Mutations in a minibinder against Culicoides CSON001848

The target was the CSON001848 protein from Culicoides, possibly a single domain of it.

Target sequence: MENNENTSSPLNTKSAVKEQLKKFYFTEKDRLDSFKHWPFDDKSPCNIAKMAEAGFFWCGNEREIDSAACFLCNKHLDGWEEEDDPWLEHSKHAPQCLFAKTGKPEGELTVEEILNIFETMLKNFVERKFTGEKMLVKKMVEQKRKELTKSMFR

Starting binder sequence: NLAERFVKVLIKFLSKRFPGFRADSPHRIDGFPGEVEERVERIAEWVSERYDDEVIEEFIELLEEKEAE

The two are predicted to dock like this:
Amino acid sequence: MENNENTSSPLNTKSAVKEQLKKFYFTEKDRLDSFKHWPFDDKSPCNIAKMAEAGFFWCGNEREIDSAACFLCNKHLDGWEEEDDPWLEHSKHAPQCLFAKTGKPEGELTVEEILNIFETMLKNFVERKFTGEKMLVKKMVEQKRKELTKSMFR
Amino acid sequence: NLAERFVKVLIKFLSKRFPGFRADSPHRIDGFPGEVEERVERIAEWVSERYDDEVIEEFIELLEEKEAE
């Protein structure tokens, strides 16, 4: 009997969902670790430590090496210049972001700020999940209407 | 039961990640221990009323995984 598989199939639905959940980037460490490639070194105001501090995680690739996004508001920014200040760019381009409004590294957040940020992050996560389920329900309703219309041939 | 589990996991995760979040050291962080737990309970209740239990359970599992790291 060779069905003692310690690992799930790499393509099963549960594994795919779990990988999506890992993209929260809630902590500075998670965001810092995301920077596989970044064009600016430690002398730049927009170095990876300052980027992670300001809420950004790296979402670039070989063609868009300086693409980064906020873990909370999901604002995507690229075209970074050496002298850019991550906090200023964050608040400038996403003035409604709760994290950008704090202007603080995670170690300086108040309990109230932490709770508000976490609540917003959870809402965003659930909303993405809910949106997918809403589309499925919508398809089911459309199928039901087609069946009802078909049966109302008089 | 799911909401109770969510509250416990969330408080534990935040307490580990943010030292000032702990109920027994509030002086540098605004809030009493009861107020923090009550706020977390209200957040959990809000989520439970509006969203699918399956999604909430997935989020709880992620928090537990992160805490174990």

Every structure and outcome here reflects how a prediction model saw the interface, and none was measured in a lab.

The first candidate carried L10I, in helix 1 of the binder, and the calculation strongly favored it over the starting design. With Leu10, the binder could not be placed reliably on the target. With Ile10 it settled into a pose in which that side chain rested against target Phe118. Isoleucine is as large as leucine but branches nearer the backbone, so shape may have mattered, though there was no dependable earlier pose to compare. This candidate became the running best.

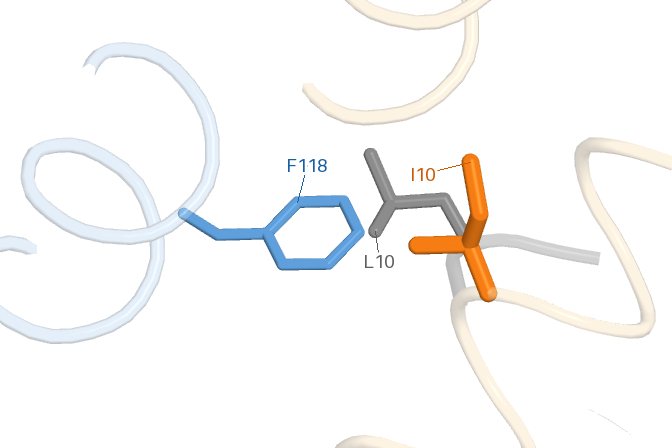
L10I beside target Phe118, with the old side chain in gray, the new one in orange and the target residue in blue. Only one of the repeated predictions is pictured each time, with dashes for its possible hydrogen bonds; the text counts only contacts that most of the models share.

E58K, in helix 3, was disfavored relative to the running best and was dropped. Binder Glu58 had lain against target Lys14, whereas Lys58 only grazed target Leu21. Binder Glu54 picked up a salt bridge to Lys14, and binder Tyr51 lost its packing with target Phe125. A positive side chain was probably a poor match for a stretch of target helix that already carried Lys14 and Lys18.

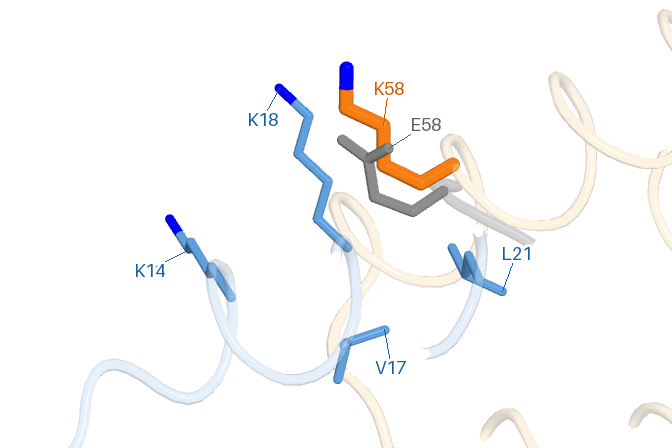
E58K with target Lys14, Val17, Lys18 and Leu21.

The next candidate had R39Y in helix 2, and the calculation strongly disfavored it. Binder Arg39 had packed against target Leu115, hydrogen-bonded to Asn116 and formed a salt bridge with Glu119. With tyrosine there, the binder no longer had a reliable placement. Arginine offers a long hydrocarbon stem and a charged, hydrogen-bonding tip, a combination that seemed to suit this mixed surface and that a neutral ring could not supply. Arg39 stayed.

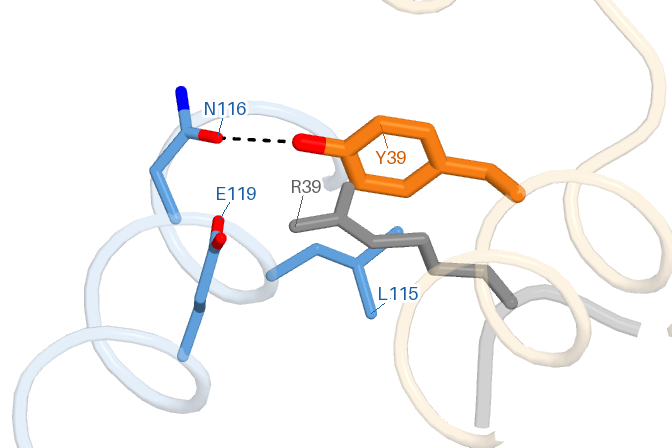
R39Y with target Leu115, Asn116 and Glu119.

V47Y, farther along helix 2, was disfavored. Binder Val47 had touched target Leu122, and Tyr47 extended that contact to target Phe125 and Val126, so touching more of the target did not make a better design. The ring may have crowded binder Tyr51, which already lay on Phe125 and Val126, but the contacts alone did not settle the cause. The running best kept its valine.

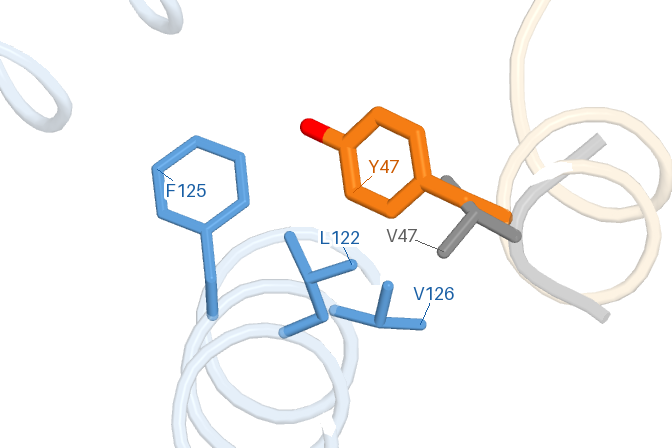
V47Y with target Leu122, Phe125 and Val126.

In the loop after helix 1, F21D was strongly disfavored by the calculation and was discarded. Binder Phe21 had covered a hydrophobic patch made of target Val111, Ile114 and Leu115, while Asp21 found no lasting partner. Binder Leu14 also lost target Ile114, and binder Tyr51 stopped packing against target Phe125. New contacts, including a hydrogen bond from binder His27 to the backbone of target Leu109, did not compensate. A short, charged side chain is costly to take out of water, which likely made it unfit for this patch.

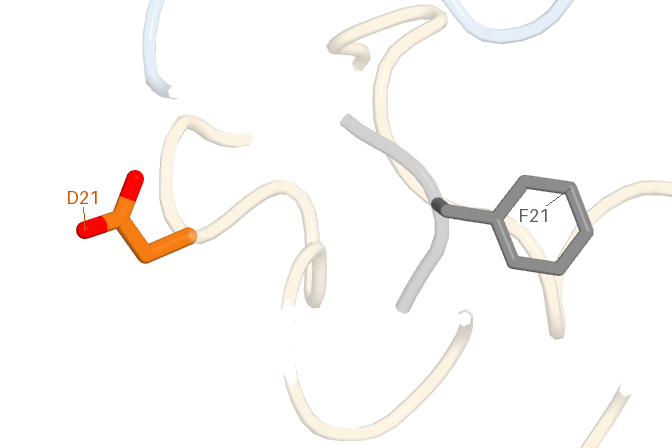
F21D, with the old binder laid onto the new pose and no target residue near enough to draw.

Y51L, in the loop between helices 2 and 3, was favored by the calculation. Binder Tyr51 had lain against target Phe125, Val126 and Lys129 and hydrogen-bonded to the backbone of Phe125. Leu51 gave up the hydrogen bond but kept the same packing partners. Meanwhile binder Val55 reached target Phe125, and binder Phe59 gained contact with target Phe24. The smaller side chain may have let helix 3 sit more snugly on the target. Y51L joined L10I in the running best.

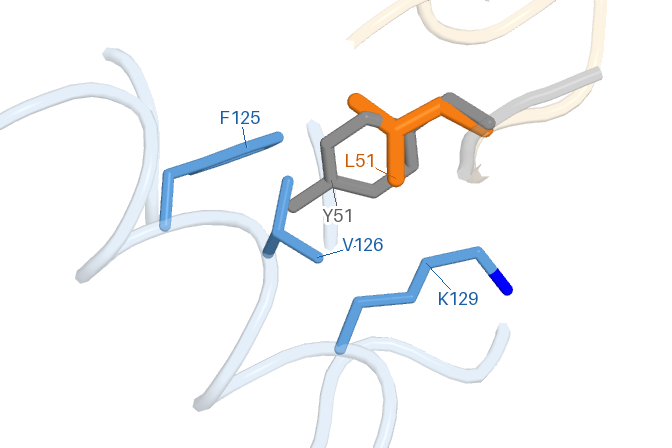
Y51L with target Phe125, Val126 and Lys129.

Next came F59W in helix 3, which the calculation favored. Binder Phe59 had contacted target Leu21, Phe24 and Leu122. Trp59 held on to these and added target Met121 and Phe125. Elsewhere, binder Phe13 gained packing against target Phe24 and Phe118, and binder Glu54 formed a salt bridge with target Lys14. The broader indole ring appeared to fill the hydrophobic space between the target's helices more completely. F59W was carried forward with L10I and Y51L.

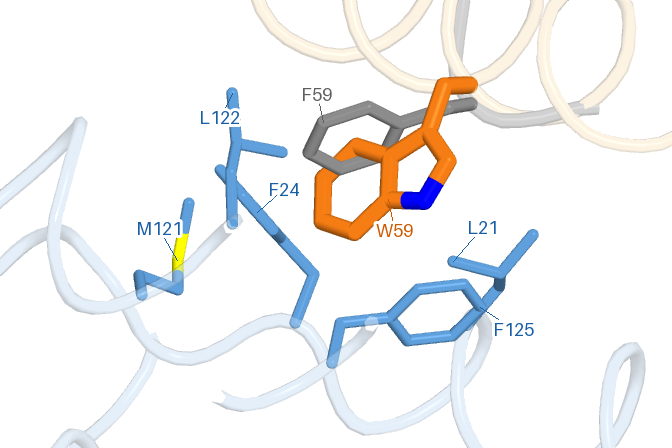
F59W among target Leu21, Phe24, Met121, Leu122 and Phe125.

V47G, in helix 2, was neither favored nor disfavored against this new running best. Binder Val47 had rested on target Leu122, which Gly47 hardly reached. The surrounding contacts rearranged: binder Trp46 met Leu122, and binder Ile43 and Trp59 met target Phe118 as binder Phe13 and Leu14 left it. Neighbors may thus have made up for the missing side chain. Taken with the earlier tyrosine, this suggested that position 47 tolerated a loss of bulk more easily than a gain. The mutation was not kept.

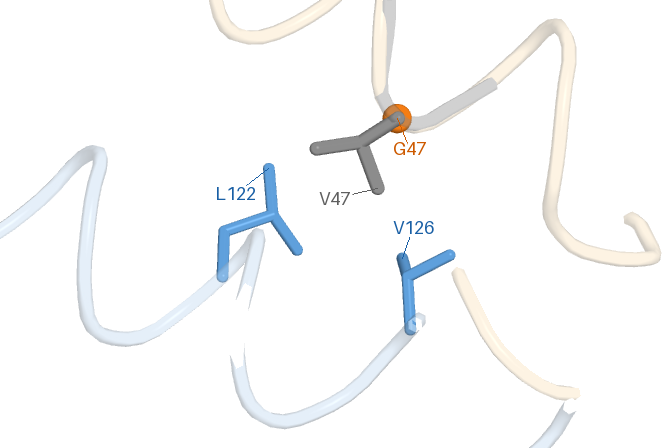
V47G with target Leu122 and Val126.

R17Q, at the end of helix 1, made no appreciable difference to the calculation. Binder Arg17 had only brushed target Thr27, and Gln17 packed against it more fully. Neither the closer contact nor the loss of positive charge seemed to count for much here, and the running best stayed as it was.

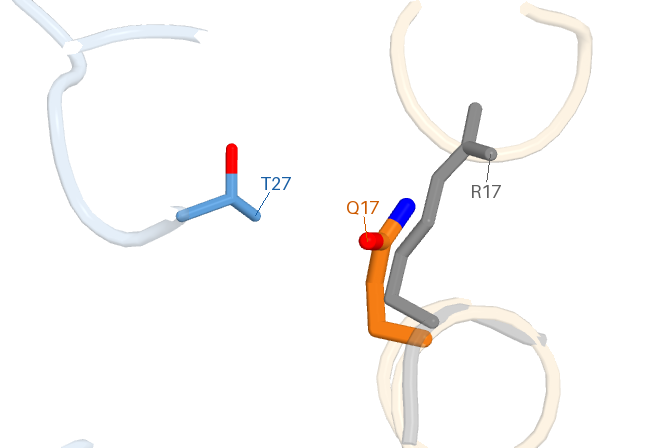
R17Q next to target Thr27.

With F13E in helix 1, the candidate was strongly disfavored. Binder Phe13 had nestled among target Phe24, Phe26 and Phe118. Glu13 made no consistent contact, and the binder moved on the target. Binder Phe21, Val47 and Leu51 lost target Leu115, Leu122 and Phe125, respectively. The altered pose gave binder Arg17 a salt bridge to target Asp30, but it also put binder Glu35 near the similarly charged target Glu112. The aromatic cluster probably could not accommodate a carboxylate, and the mutation was dropped.

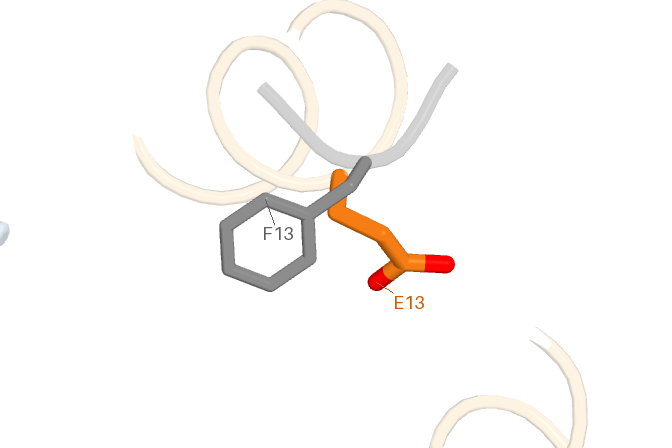
F13E, with the old binder overlaid on the new pose and no target residue within drawing range.

F13W, at the same position, came out about level with the running best and was not adopted. Binder Trp13 touched target Phe24, Phe26 and Phe118, just as phenylalanine had. However, binder Leu14 lost Phe26 and Phe118, and binder Leu63 lost Phe118. The site appeared to accept either aromatic side chain, with the larger ring perhaps taking over surface that its neighbors had already covered.

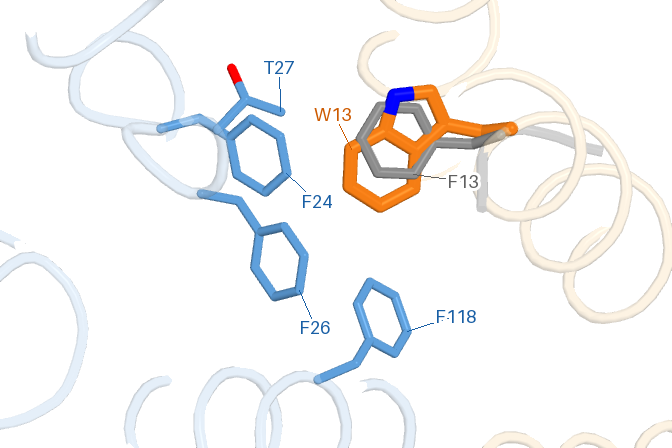
F13W with target Phe24, Phe26, Thr27 and Phe118.

L63K changed helix 3, and the calculation strongly disfavored it. Binder Leu63 had sat against target Phe24 and Phe118, whereas Lys63 had no stable contact with the target. The losses spread, as binder Phe13 left target Phe24, binder Leu14 left target Ile114 and binder Trp59 traded target Met121 for Phe118. As at position 13, a charge facing the target's phenylalanines seemed to disturb the packing around it. Leu63 was retained.

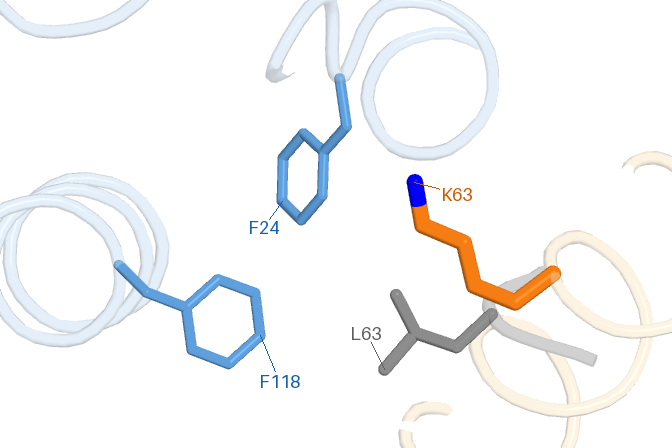
L63K with target Phe24 and Phe118.

K66Y, near the end of helix 3, was disfavored and set aside. Binder Lys66 had lain along target Phe24 and formed a salt bridge with target Asp30. Tyr66 instead touched target Thr27 and Asp30, hydrogen-bonding to the latter, while binder Phe13 and Leu63 also lost Phe24. Lysine probably suited this boundary because its stem could cover a ring while its tip paired with an acid. The neutral hydrogen bond did not appear to replace that arrangement.

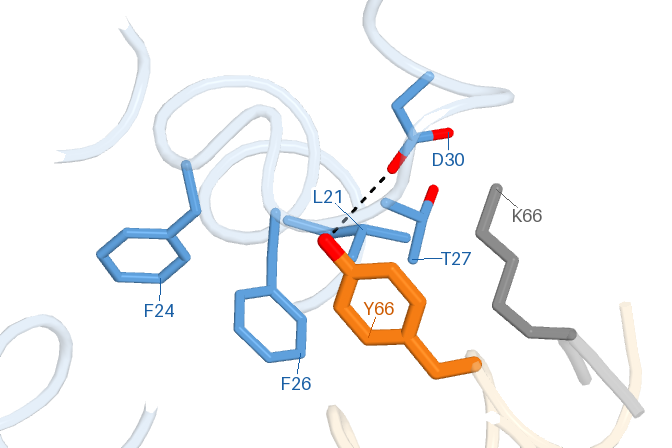
K66Y with target Leu21, Phe24, Phe26, Thr27 and Asp30.

A candidate carrying L14F in helix 1 was strongly disfavored by the calculation. Binder Leu14 had fitted against target Phe26, Ile114 and Phe118, but Phe14 kept only Ile114, and the pose changed. Binder Phe13 came away from target Phe24 and Phe118, binder Phe18 left target Phe26, and binder Phe6 now met Phe118. Since both side chains are hydrophobic, the likely trouble was a rigid ring in a space shaped for leucine. The running best kept Leu14.

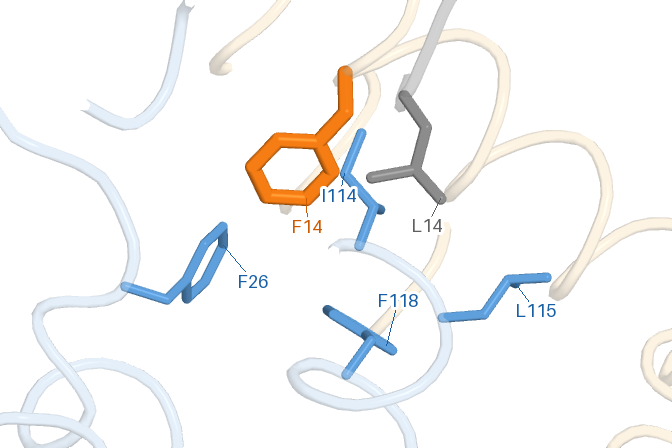
L14F with target Phe26, Ile114, Leu115 and Phe118.

E69H, at the binder's C-terminus, left the calculation essentially indifferent. Binder Glu69 had been close to target Asp30, a potentially repulsive pairing. His69 removed that pairing but made no persistent contact of its own, and binder Leu51 lost target Lys129. A chain end can often move away into water, so the repulsion may have cost little to begin with. The mutation was not carried forward.

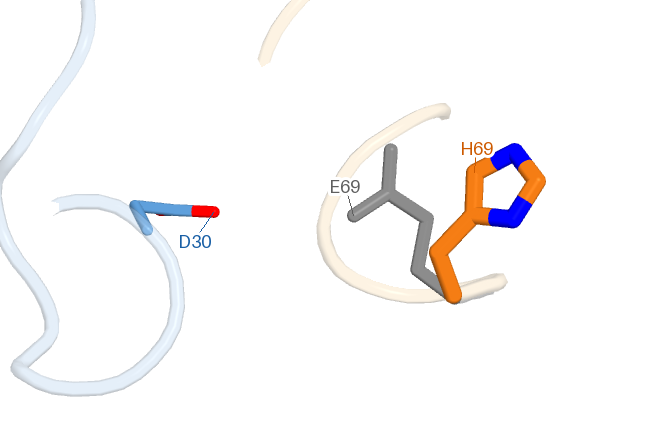
E69H with target Asp30.

R17V, in helix 1, was neither favored nor disfavored. Binder Val17 rested on target Thr27, which arginine had only skimmed, and binder Leu51 lost its contact with target Lys129. A small hydrophobic side chain thus fared like the polar glutamine, suggesting that little depended on contact with Thr27. Arg17 remained.

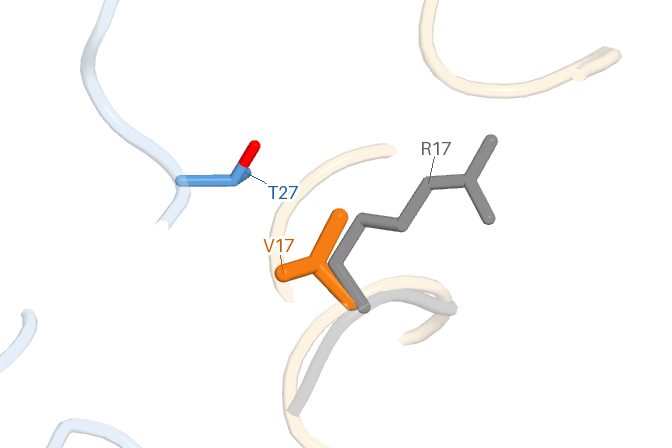
R17V next to target Thr27.

For L63F, in helix 3, the calculation disfavored the change. Binder Phe63 reached target Phe24 and Phe118 as leucine had, but binder Phe13 and Lys66 both lost Phe24, and binder Trp59 lost target Met121. The larger ring may have held its place at its neighbors' expense. Together with the heavier penalty for lysine, this pointed to a need for both hydrophobicity and moderate size, and Leu63 stayed.

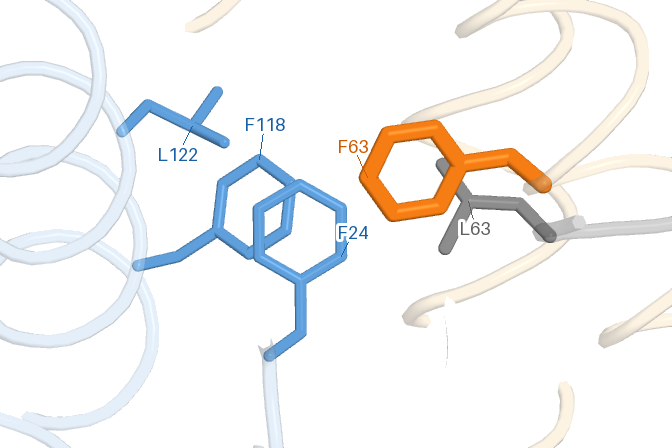
L63F with target Phe24, Phe118 and Leu122.

I43F, in helix 2, was roughly on a par with the running best. Binder Ile43 had leaned on target Glu119, and Phe43 kept that contact while also reaching target Leu122. There seemed to be room for a ring but little to gain, perhaps because binder Phe6, Val47 and Trp59 already covered Leu122. The mutation was not retained.

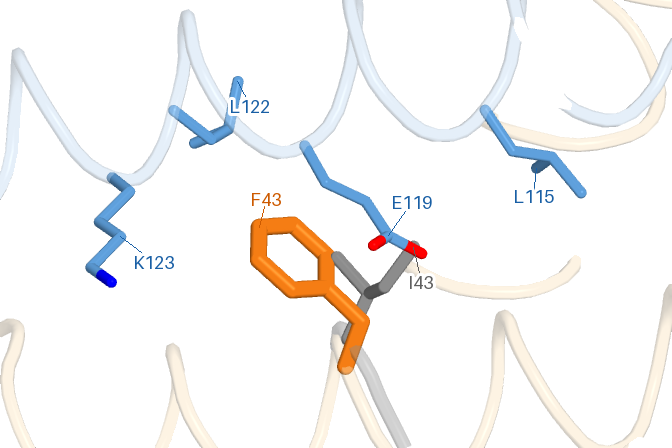
I43F with target Leu115, Glu119, Leu122 and Lys123.

R17F, in helix 1, drew no clear preference from the calculation and was left out. Binder Phe17 made fuller contact with target Thr27 than arginine had, while the salt bridge between binder Glu54 and target Lys14 disappeared. With charged, polar, branched and aromatic side chains all faring alike, position 17 appeared to be peripheral to the interface.

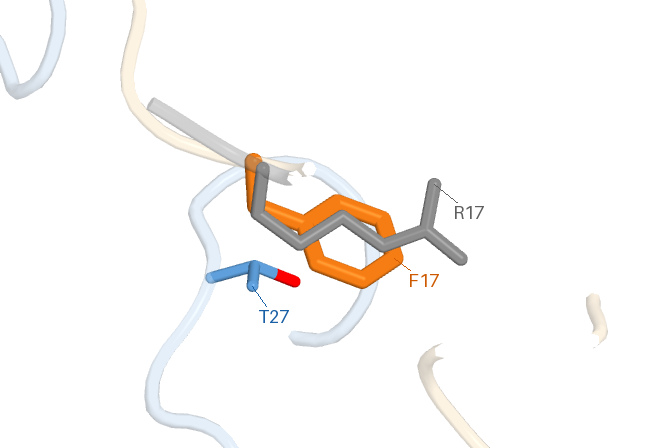
R17F next to target Thr27.

The best design overall combined L10I, Y51L and F59W. The calculation strongly favored it over the start and predicted its interface with confidence.

Final binder sequence: NLAERFVKVIIKFLSKRFPGFRADSPHRIDGFPGEVEERVERIAEWVSERLDDEVIEEWIELLEEKEAE

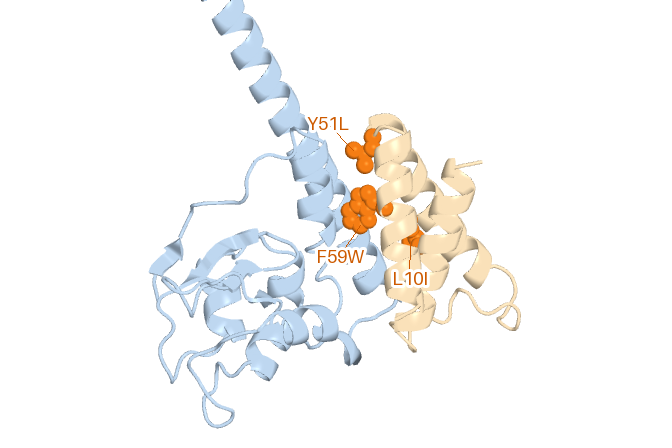
The whole final complex, with the target in pale blue, the binder in pale orange and the side chains changed by L10I, Y51L and F59W as orange spheres.

Against this target, the predictions favored a closely fitted hydrophobic face. Around target Phe24, Phe26 and Phe118, that meant isoleucine at binder position 10, phenylalanine or tryptophan at 13, and leucine at 14 and 63. They also favored binder Phe21 over target Val111, Ile114 and Leu115, a broad tryptophan at 59 reaching from target Leu21 to Phe125, and leucine in place of tyrosine at 51, against target Phe125 and Val126. Around this core they preferred complementary charges: binder Arg39 with target Glu119, binder Glu58 near target Lys14 and Lys18, and binder Lys66 with target Asp30.

The predictions argued against putting charge at binder positions 13, 21 and 63, against replacing the basic side chains at 39 and 66 with tyrosine, and against reversing the charge at 58. Larger rings were disfavored at 14, 47 and 63, while the mutations tried at 17, 43 and 69 mattered little. Added bulk was favored only at 59, where it reached more of the target's hydrophobic surface and neighboring binder residues gained contacts too.